Researcher: The target is a transformation system protein from Nautiliaceae.

Target sequence: MKPKIRKNNNIVSFYDYESIEHLIKYKYDKFGHRIFKILSGLSLKKFASEIKDSFYVIPIDDKIDKGFSHTAIMAKSMKNSYVTPIYHVLHSQNNTKYAGKSLEYRLNNPRDFKYTGPKEIDVILLDDISTTGLTLNEAKECLKKNGVNVALSVVLANLKK

Starting binder: MMEVLPGYDENMTREEVKALFDIVMVRMDIVEDQKIKNGTFTDLDDREIDEILELLIRRILGL

Predicted complex (target, then binder):
């Protein structure tokens, strides 16, 4: 049995936020790479296998932490003959953690993304979860300013069902 | 079911499985630390670890 695909405001997701929340807590744990590989294999890999147009997939903020990046693991799971990951090209300049922070705090402390990758490409933007959508929107605007077309945003879970 | 997963019951609720998952994560951390310090004795095979984690993750997700 596989996760049900969900779409809201051009954001695709696979898991119920409340169900996955317990697992996402471990994203910085030394075994977090195993958890994200399993989550991605059950969802993202299968989704990517049905894509029949060429896209790049760009993981948000895929800096290595504790030997891995959970968004890079997610992007790797999507790799096939149609979908090509581009790693380490989209990074937040503000390393503030938003977990537990108000919307007002998030608006006053934007991610300030920088993009260093190719221009004039069609991409799938990838992150682990979306809550308010602010991170995805900030990343999308950064990519747009750099001549990149974001065809779709994909996350494991979206709080905005 | 793996011997390293005592207390697993296929009739457990999702909340009970979440609690077991946390216990498994703590146990794996302890075993890994002992392996580093002692070069020891009881290793979970990577395949066994992945099988346990996938079982519990599927149950937590309702898959």
């Amino acid at each position: 049995m596989k996760p049900k695909i969900r779409k809201n405001n051009n954001i695709v997701s696979f898991y119920d936020y409340e169900s996955i929340e317990h697992l996402i807590k471990y994203k910085y744990d030394k075994f977090g790479h195993r958890i994200f590989k399993i989550l991605s294999g059950l969802s993202l890999k299968k989704f990517a296998s049905e894509i029949k147009d060429s896209f790049y997939v760009i993981p948000i903020d895929d800096k290595i932490d504790k030997g891995f990046s959970h968004t890079a693991i997610m992007a790797k799971s999507m790799k096939n003959s149609y979908v090509t990951p581009i790693y380490h090209v989209l990074h937040s300049q503000n390393n503030t953690k938003y977990a537990g922070k108000s919307l007002e705090y998030r608006l006053n402390n934007p991610r300030d993304f920088k993009y260093t990758g190719p221009k004039e490409i069609d991409v799938i933007l990838l992150d682990d979860i979306s809550t308010t959508g602010l991170t995805l929107n900030e990343a999308k605007e950064c990519l747009k300013k750099n001549g990149v077309n974001v065809a779709l945003s994909v996350v494991l879970a979206n709080l905005k069902k | 079911m793996m011997e390293v997963l005592p207390g697993y019951d296929e009739n457990m609720t999702r909340e009970e499985v979440k609690a077991l998952f946390d216990i498994v994560m703590v146990r794996m951390d302890i075993v890994e630390d002992q392996k580093i310090k002692n070069g020891t004795f009881t290793d979970l095979d990577d395949r066994e670890i992945d099988e346990i984690l996938e079982l519990l993750i599927r149950r937590i997700l309702g898959l």

Modeller: All structures and outcomes here are computed predictions, and none has been tested experimentally.

Researcher: The first step is E15D, L56I and R58K, of which only Arg58, in the binder's second helix, makes lasting contact, with target Leu42. Should these go into affinity maturation?

Modeller: No; they are predicted to undermine binding, so the start remains the baseline. Lys58 still meets target Leu42 and the other two stay clear, so the contacts don't explain the loss.

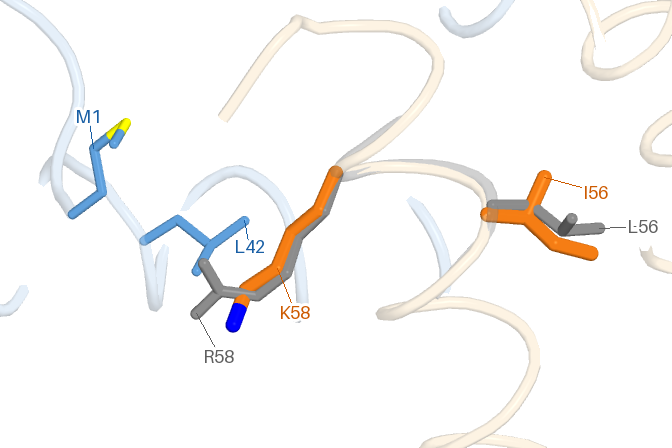
R58K and L56I near target Met1 and Leu42, with old side chains gray, new ones orange and target residues blue. In every panel, a dashed line is a polar contact in that particular model; some don't hold up in repeat predictions, and the text doesn't count them.

Researcher: Next come F21Q, M25I and L63V. In the first helix, Phe21 lies against target Leu23, Tyr26 and Ile35, and Met25 against the last two; terminal Leu63 meets target Pro3. Is affinity expected to increase?

Modeller: No; a large decrease is expected. Val63 keeps its contact, but Gln21 only grazes the target and Ile25 loses target Ile35. Replacing a large ring with a polar amide probably leaves this hydrophobic patch poorly covered.

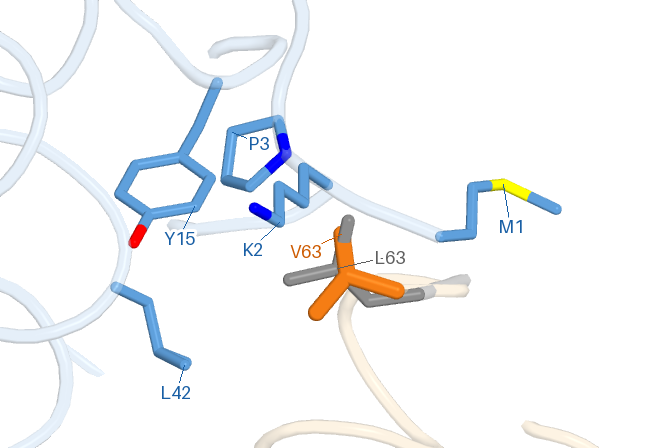
L63V beside target Pro3, Tyr15 and Leu42.

Researcher: Can I order F21I, M25Q and L63I, at those same positions, without losing binding?

Modeller: No, predicted binding drops. Ile63 keeps target Pro3, but Ile21 trades its partners for target Phe31, and Gln25 meets target Tyr26 and Phe31. Binder Asp29 also loses its salt bridge to target Lys30. Being hydrophobic may not be enough at position 21.

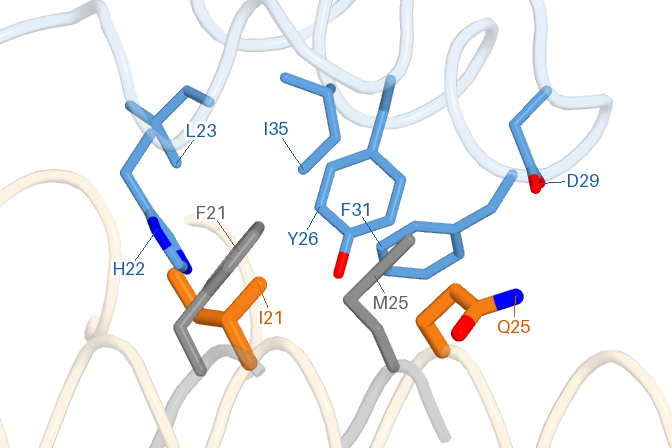
F21I and M25Q among target Leu23, Tyr26, Phe31 and Ile35.

Researcher: Take R14A, D29E, E32L and I57L. Arg14 brushes target Ser19, Asp29 pairs with target Lys30, Glu32 touches target Lys30 and Phe31, and Ile57 sits against target Leu23, Ile35 and Ile38. Would swapping the baseline for this variant improve our hit?

Modeller: No, it's predicted to be a lateral change, and the baseline stays. Ala14 loses contact and Leu32 just skims target Phe31, but Glu29 keeps the salt bridge and Leu57 keeps all its partners. Conserving the charge and the hydrophobic bulk probably preserves the fit.

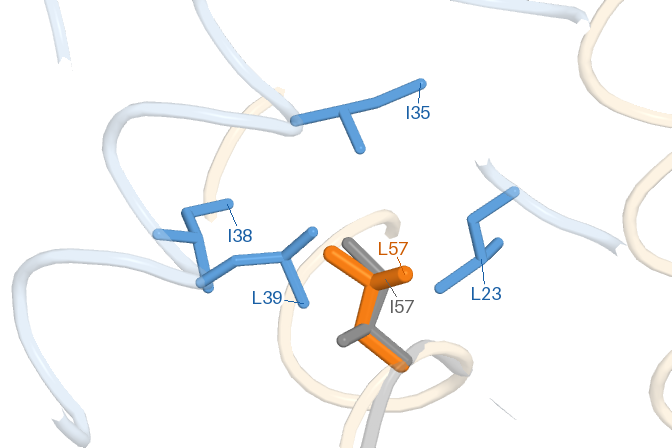
I57L with target Leu23, Ile35, Ile38 and Leu39.

Researcher: Do K18Q, L53I, E54V and I57L belong in the maturation round? Lys18 rests on target His22 and hydrogen-bonds to it through its backbone, while Leu53 touches target Arg34 and Glu54 target Ile38.

Modeller: No; they seem to weaken modelled binding greatly. Ile53 and Val54 both meet target Ile38, but Leu57 now misses target Ile35, and binder positions 18 and 22 lose their hydrogen bonds to target His22. Since I57L was tolerated before, the other substitutions or the combination are likelier causes.

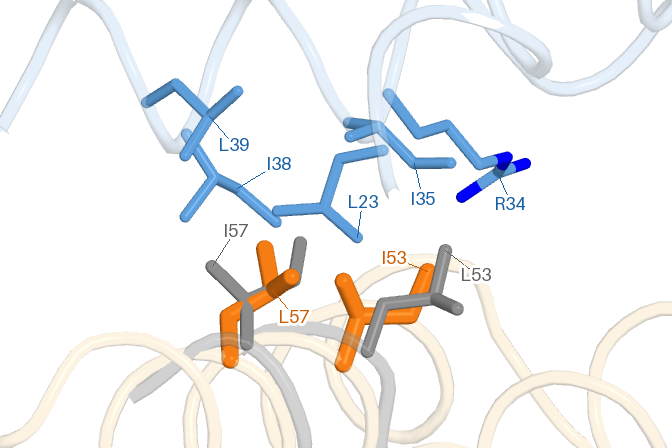
I57L and L53I facing target Leu23, Arg34, Ile35 and Ile38.

Researcher: Should I expect higher affinity from E32D, E54Q, I57K and L63V? The old residues touch target Lys30 and Phe31, Ile38, the patch around Ile35, and Pro3, respectively.

Modeller: No; expect much lower affinity, with no reliable placement of the binder. Lys57 is my main suspect, since it would put a charge among hydrophobic target side chains.

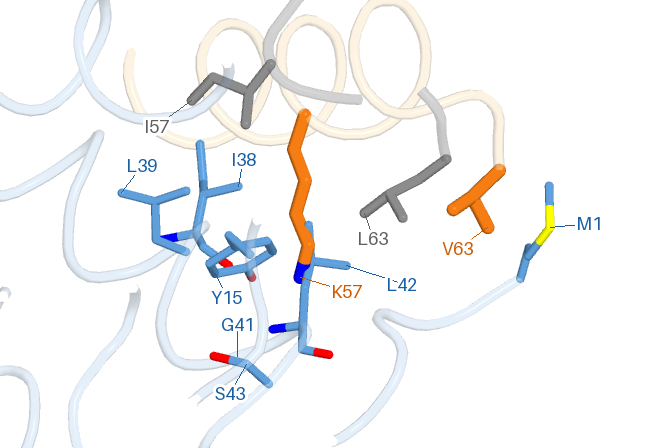
I57K and L63V laid onto the earlier design's pose, near target Tyr15, Ile38, Leu39 and Leu42.

Researcher: Is M25F, I49V, I60V and L61Q a safe order? Met25 covers target Tyr26 and Ile35, Ile49 meets target Arg34, Ile60 meets target Leu23, and Leu61 nestles among target Tyr15, Ser19, Ile20 and Leu23.

Modeller: No, predicted binding falls steeply, and the binding mode becomes uncertain. A polar Gln61 may suit that largely hydrophobic site poorly, though the smaller valines or bulkier Phe25 could contribute.

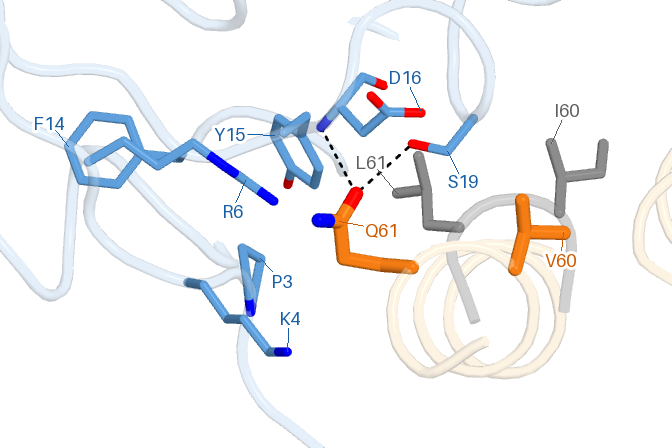
L61Q and I60V with target Pro3, Phe14, Tyr15 and Ser19.

Researcher: Would L20F, E32V and F41P improve on the baseline? Leu20, in the first helix, and Phe41, in the connecting loop, stay off the target; Glu32 borders target Lys30 and Phe31.

Modeller: Yes, an improvement is predicted, and this becomes the baseline. Phe20 and Pro41 make no lasting contact, while Val32 lies against target Phe31, which binder Ile49 now reaches too. Binder Asp46 gains a backbone hydrogen bond to target Arg34. Valine may suit the aromatic ring better than an acid, and proline may stiffen the loop, but their effects can't be separated.

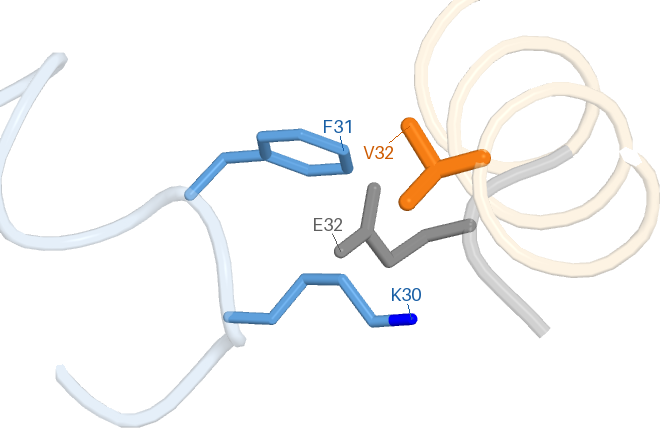
E32V next to target Lys30 and Phe31.

Researcher: Should D22A, D29G and I57V go forward to maturation? Asp22 hydrogen-bonds to target His22 and Tyr26 and pairs with target Lys25. Asp29 pairs with target Lys30, and Ile57 spans target Leu23, Ile35 and Ile38.

Modeller: No; binding is predicted to suffer. Ala22 and Gly29 can form none of those side-chain bonds, and the shorter Val57 falls short of target Ile35. Both polar and hydrophobic losses plausibly count.

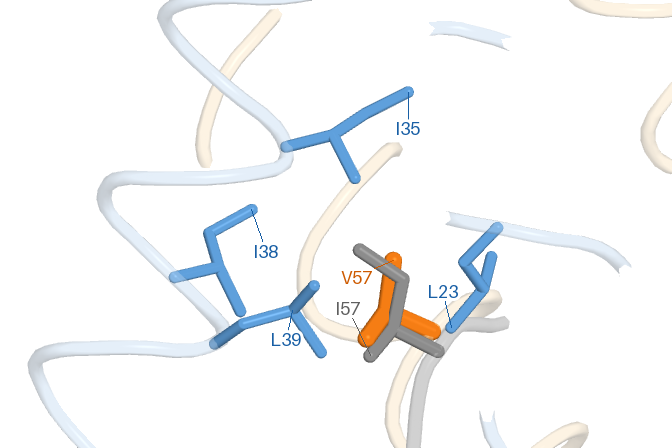
I57V opposite target Leu23, Ile35, Ile38 and Leu39.

Researcher: Are F21Y, D22L and I60L expected to raise affinity? Phe21 and Ile60 both touch target Leu23, and Asp22 has those polar bonds.

Modeller: No; a sharp decrease is expected. Tyr21 gains target His22 but loses Ile35, while Leu22 and Leu60 make only glancing contact. Binder Lys18 also loses its hydrogen bond. Leucine probably cannot replace an acid at this polar edge.

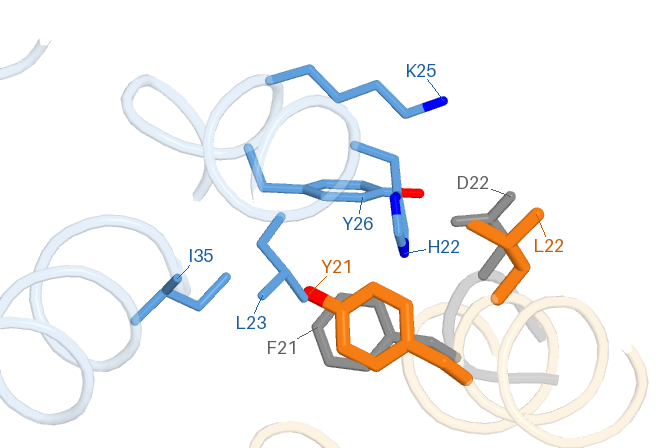
F21Y and D22L with target His22, Leu23, Lys25, Tyr26 and Ile35.

Researcher: Can I order M28I, D50E, R58K and L61S without worry? Met28 touches target Phe31, Asp50 pairs with target Arg34, Arg58 meets target Leu42, and Leu61 fills the site by target Tyr15.

Modeller: No, modelled binding drops heavily, leaving no trustworthy arrangement of the complex. Small, polar Ser61 would leave its site underfilled, which seems the likeliest cause.

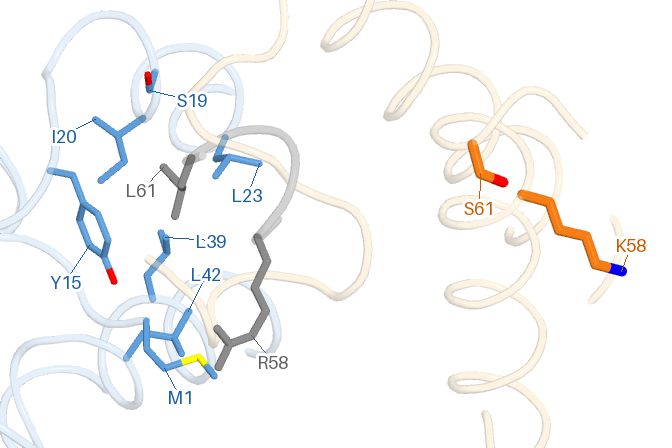
L61S and R58K laid onto the earlier design's pose, near target Tyr15, Ile20, Leu23 and Leu42.

Researcher: M2H and P6K lie in the binder's opening loop, V24A and V31L in its first helix. None of the old residues holds a target contact. Would switching to this variant improve our hit?

Modeller: Yes, it is a predicted improvement and the new baseline. The new residues also stay off the target, but binder Leu53 now reaches target Ile35 and Ile38, although binder Arg58 approaches the like-charged target Lys46. The effect is presumably indirect, perhaps through how the helices settle together.

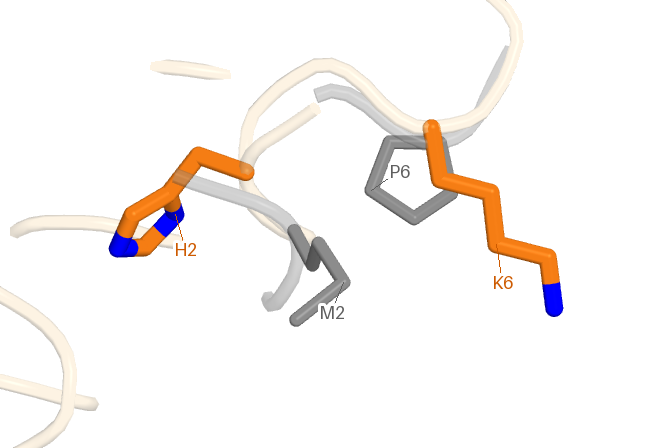
M2H and P6K, with no target residue near enough to draw.

Researcher: Should maturation include K18Y, D29Q and L63F? The old residues engage target His22, Lys30 and Pro3, respectively.

Modeller: No; they appear to lower predicted binding. Tyr18 hydrogen-bonds to the target backbone at Glu18 and Ser19, and Phe63 adds target Lys2 and Leu42. However, Gln29 cannot form the salt bridge, and binder Leu53 and Leu61 lose target Ile38 and Leu23. The larger rings may gain peripheral contacts at the centre's expense.

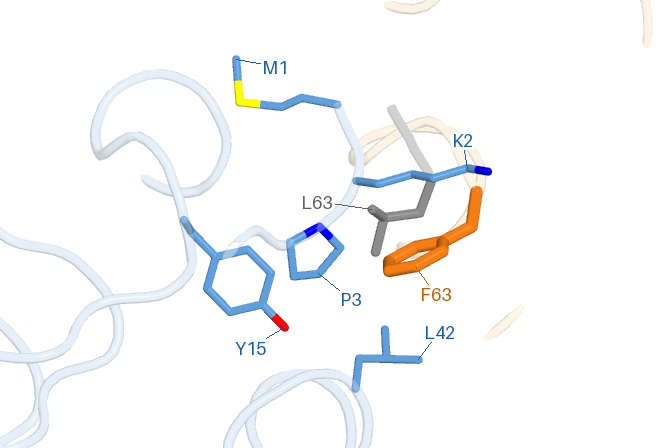
L63F against target Lys2, Pro3 and Leu42.

Researcher: Is an affinity gain expected from M25I, D29Q and L61V? Met25 now touches target Tyr26 and Phe31, Asp29 pairs with target Lys30, and Leu61 meets target Tyr15, Ser19 and Leu23.

Modeller: No; little change is expected, so the baseline stands. Ile25 keeps both partners, Gln29 touches target Lys30 without a salt bridge, and Val61 retains only target Tyr15. New contacts, including binder Arg14 with target Asp16 and binder Ile57 with target Leu39, may compensate. The salt bridge at position 29 looks dispensable here.

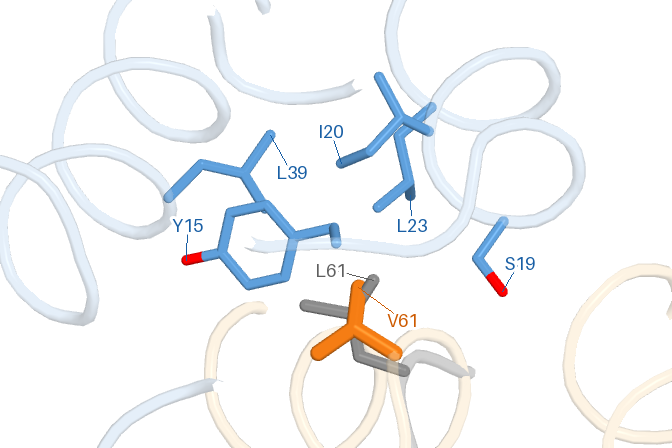
L61V near target Tyr15, Ser19, Ile20 and Leu23.

Researcher: Can I order D29M, V32K, D50Q and R58W and keep binding? The aspartates pair with target Lys30 and Arg34, Val32 touches target Phe31, and Arg58 touches target Leu42.

Modeller: No, binding is predicted to fall. Lys32 keeps its contact, but Met29 and Trp58 only brush the target, and Gln50 meets target Ile38 instead. Binder Leu53 loses target Ile35 and Ile38. Removing both salt bridges while placing a lysine near target Lys30 probably spoils the charge match.

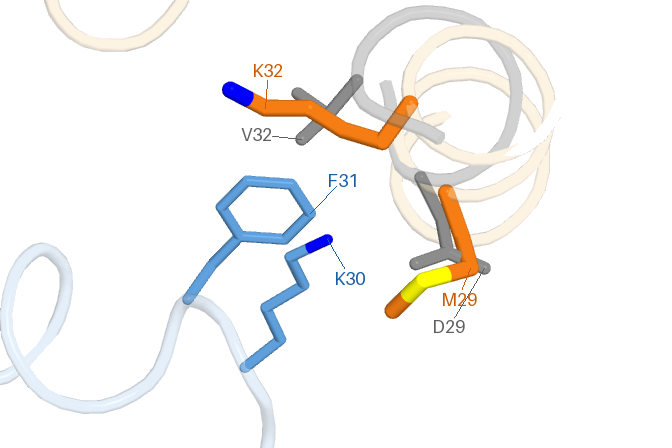
D29M and V32K beside target Lys30 and Phe31.

Researcher: Would M28K, L61Q and G62K make a better hit than the baseline? Met28 lies on target Phe31, Leu61 by target Tyr15 and Leu23, and Gly62 grazes target Met1.

Modeller: No, it's a major predicted setback, with no dependable docking. Two hydrophobic contact residues turn polar together, probably making both patches costlier to bury.

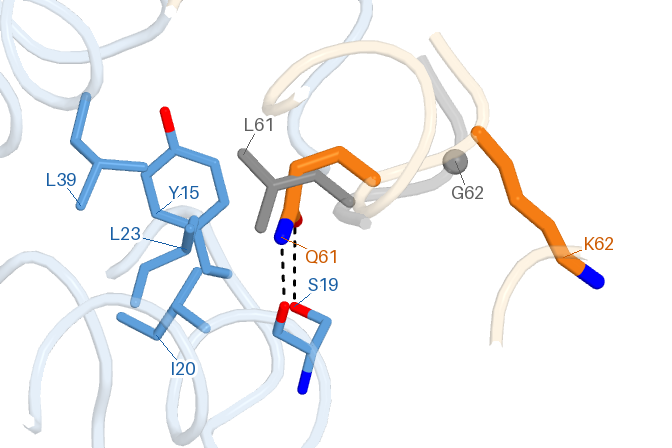
L61Q with target Tyr15, Ile20, Leu23 and Leu39.

Researcher: Do K18L, Q34E and D43E merit a place in maturation? Of the old residues only Lys18 engages the target, at His22.

Modeller: They're optional; predicted binding seems unaffected, and the baseline is kept. The glutamates stay clear, and Leu18 preserves both the contact and the backbone hydrogen bond with target His22. That interaction apparently needs no positive charge.

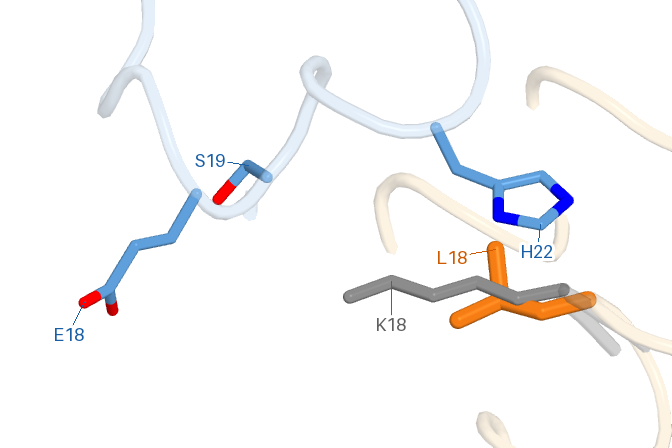
K18L alongside target Glu18, Ser19 and His22.

Researcher: Are L53I, I57M and I60V expected to strengthen binding? These second-helix residues together cover target Leu23, Arg34, Ile35 and Ile38.

Modeller: No; far weaker binding is expected, and the binder's position is unresolved. All remain hydrophobic, so this surface probably depends on side-chain shape as well.

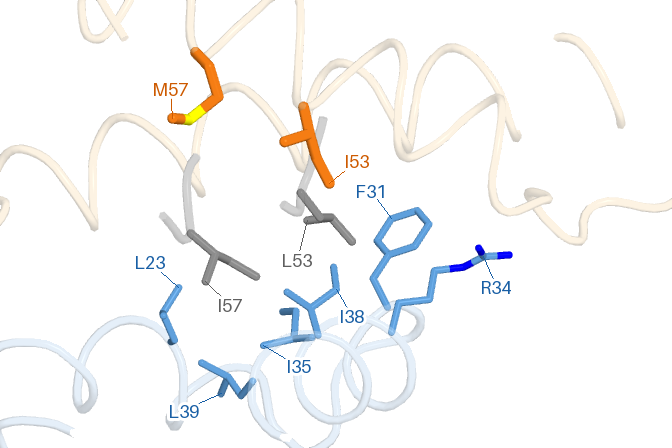
I57M and L53I laid onto the earlier design's pose, facing target Leu23, Arg34, Ile35 and Ile38.

Researcher: Is it safe to order F21Y, L61K, G62A and L63I? Phe21 covers target Leu23, Tyr26 and Ile35, while the other three lie by target Tyr15, Met1 and Pro3.

Modeller: No, predicted binding declines. Tyr21 hydrogen-bonds to the backbone of target Leu23 but again loses Ile35. Lys61 keeps target Tyr15 and swaps Ser19 and Leu23 for Leu42, while Ala62 and Ile63 disengage. The new hydrogen bond probably cannot repay the lost hydrophobic contact.

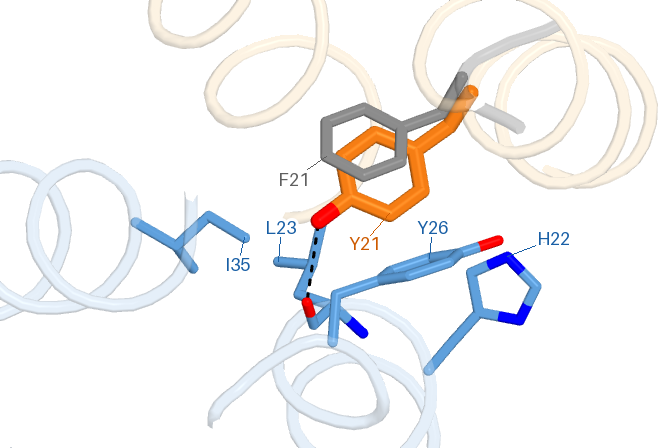
F21Y among target His22, Leu23, Tyr26 and Ile35.

Researcher: Which design is best overall?

Modeller: The one carrying L20F, E32V and F41P together with M2H, P6K, V24A and V31L. It is predicted to bind far better than the start, with a confidently modelled interface.

Final binder: MHEVLKGYDENMTREEVKAFFDIAMVRMDILVDQKIKNGTPTDLDDREIDEILELLIRRILGL

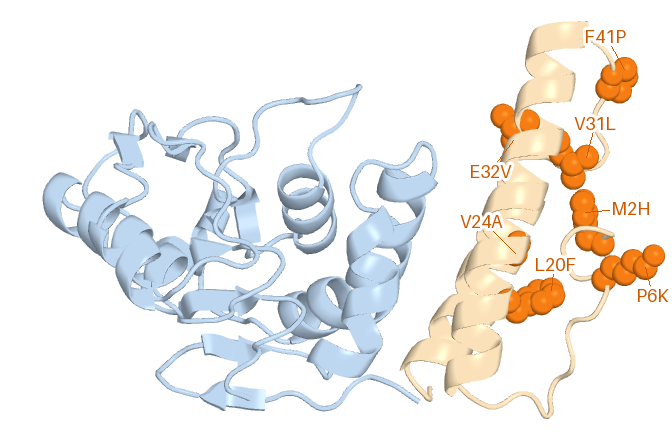
The final complex, with the target pale blue, the binder pale orange and side chains that differ from the start as orange spheres.

Researcher: What does this target want from a binder?

Modeller: The predictions favor a closely fitted hydrophobic face over target Leu23, Tyr26, Phe31, Ile35 and Ile38. On the binder, that means phenylalanine at 21, leucine at 53, isoleucine or possibly leucine at 57, and isoleucine at 60. Leucine or valine suits 61, and methionine or isoleucine suits 25, while Met28 and Val32 cover target Phe31.

Around that face, they favor binder acids opposite the target's basic residues: Asp22 for Lys25, Asp33 and the more negotiable Asp29 for Lys30, and Asp46 and Asp50 for Arg34.

They disfavor polar or charged residues at binder positions 57 and 61, every tested replacement for Phe21, and removing Asp22. Substitutions always came in groups, so these preferences are inferences. Both predicted gains left the hydrophobic core intact and came from sets of substitutions lying mostly away from the interface.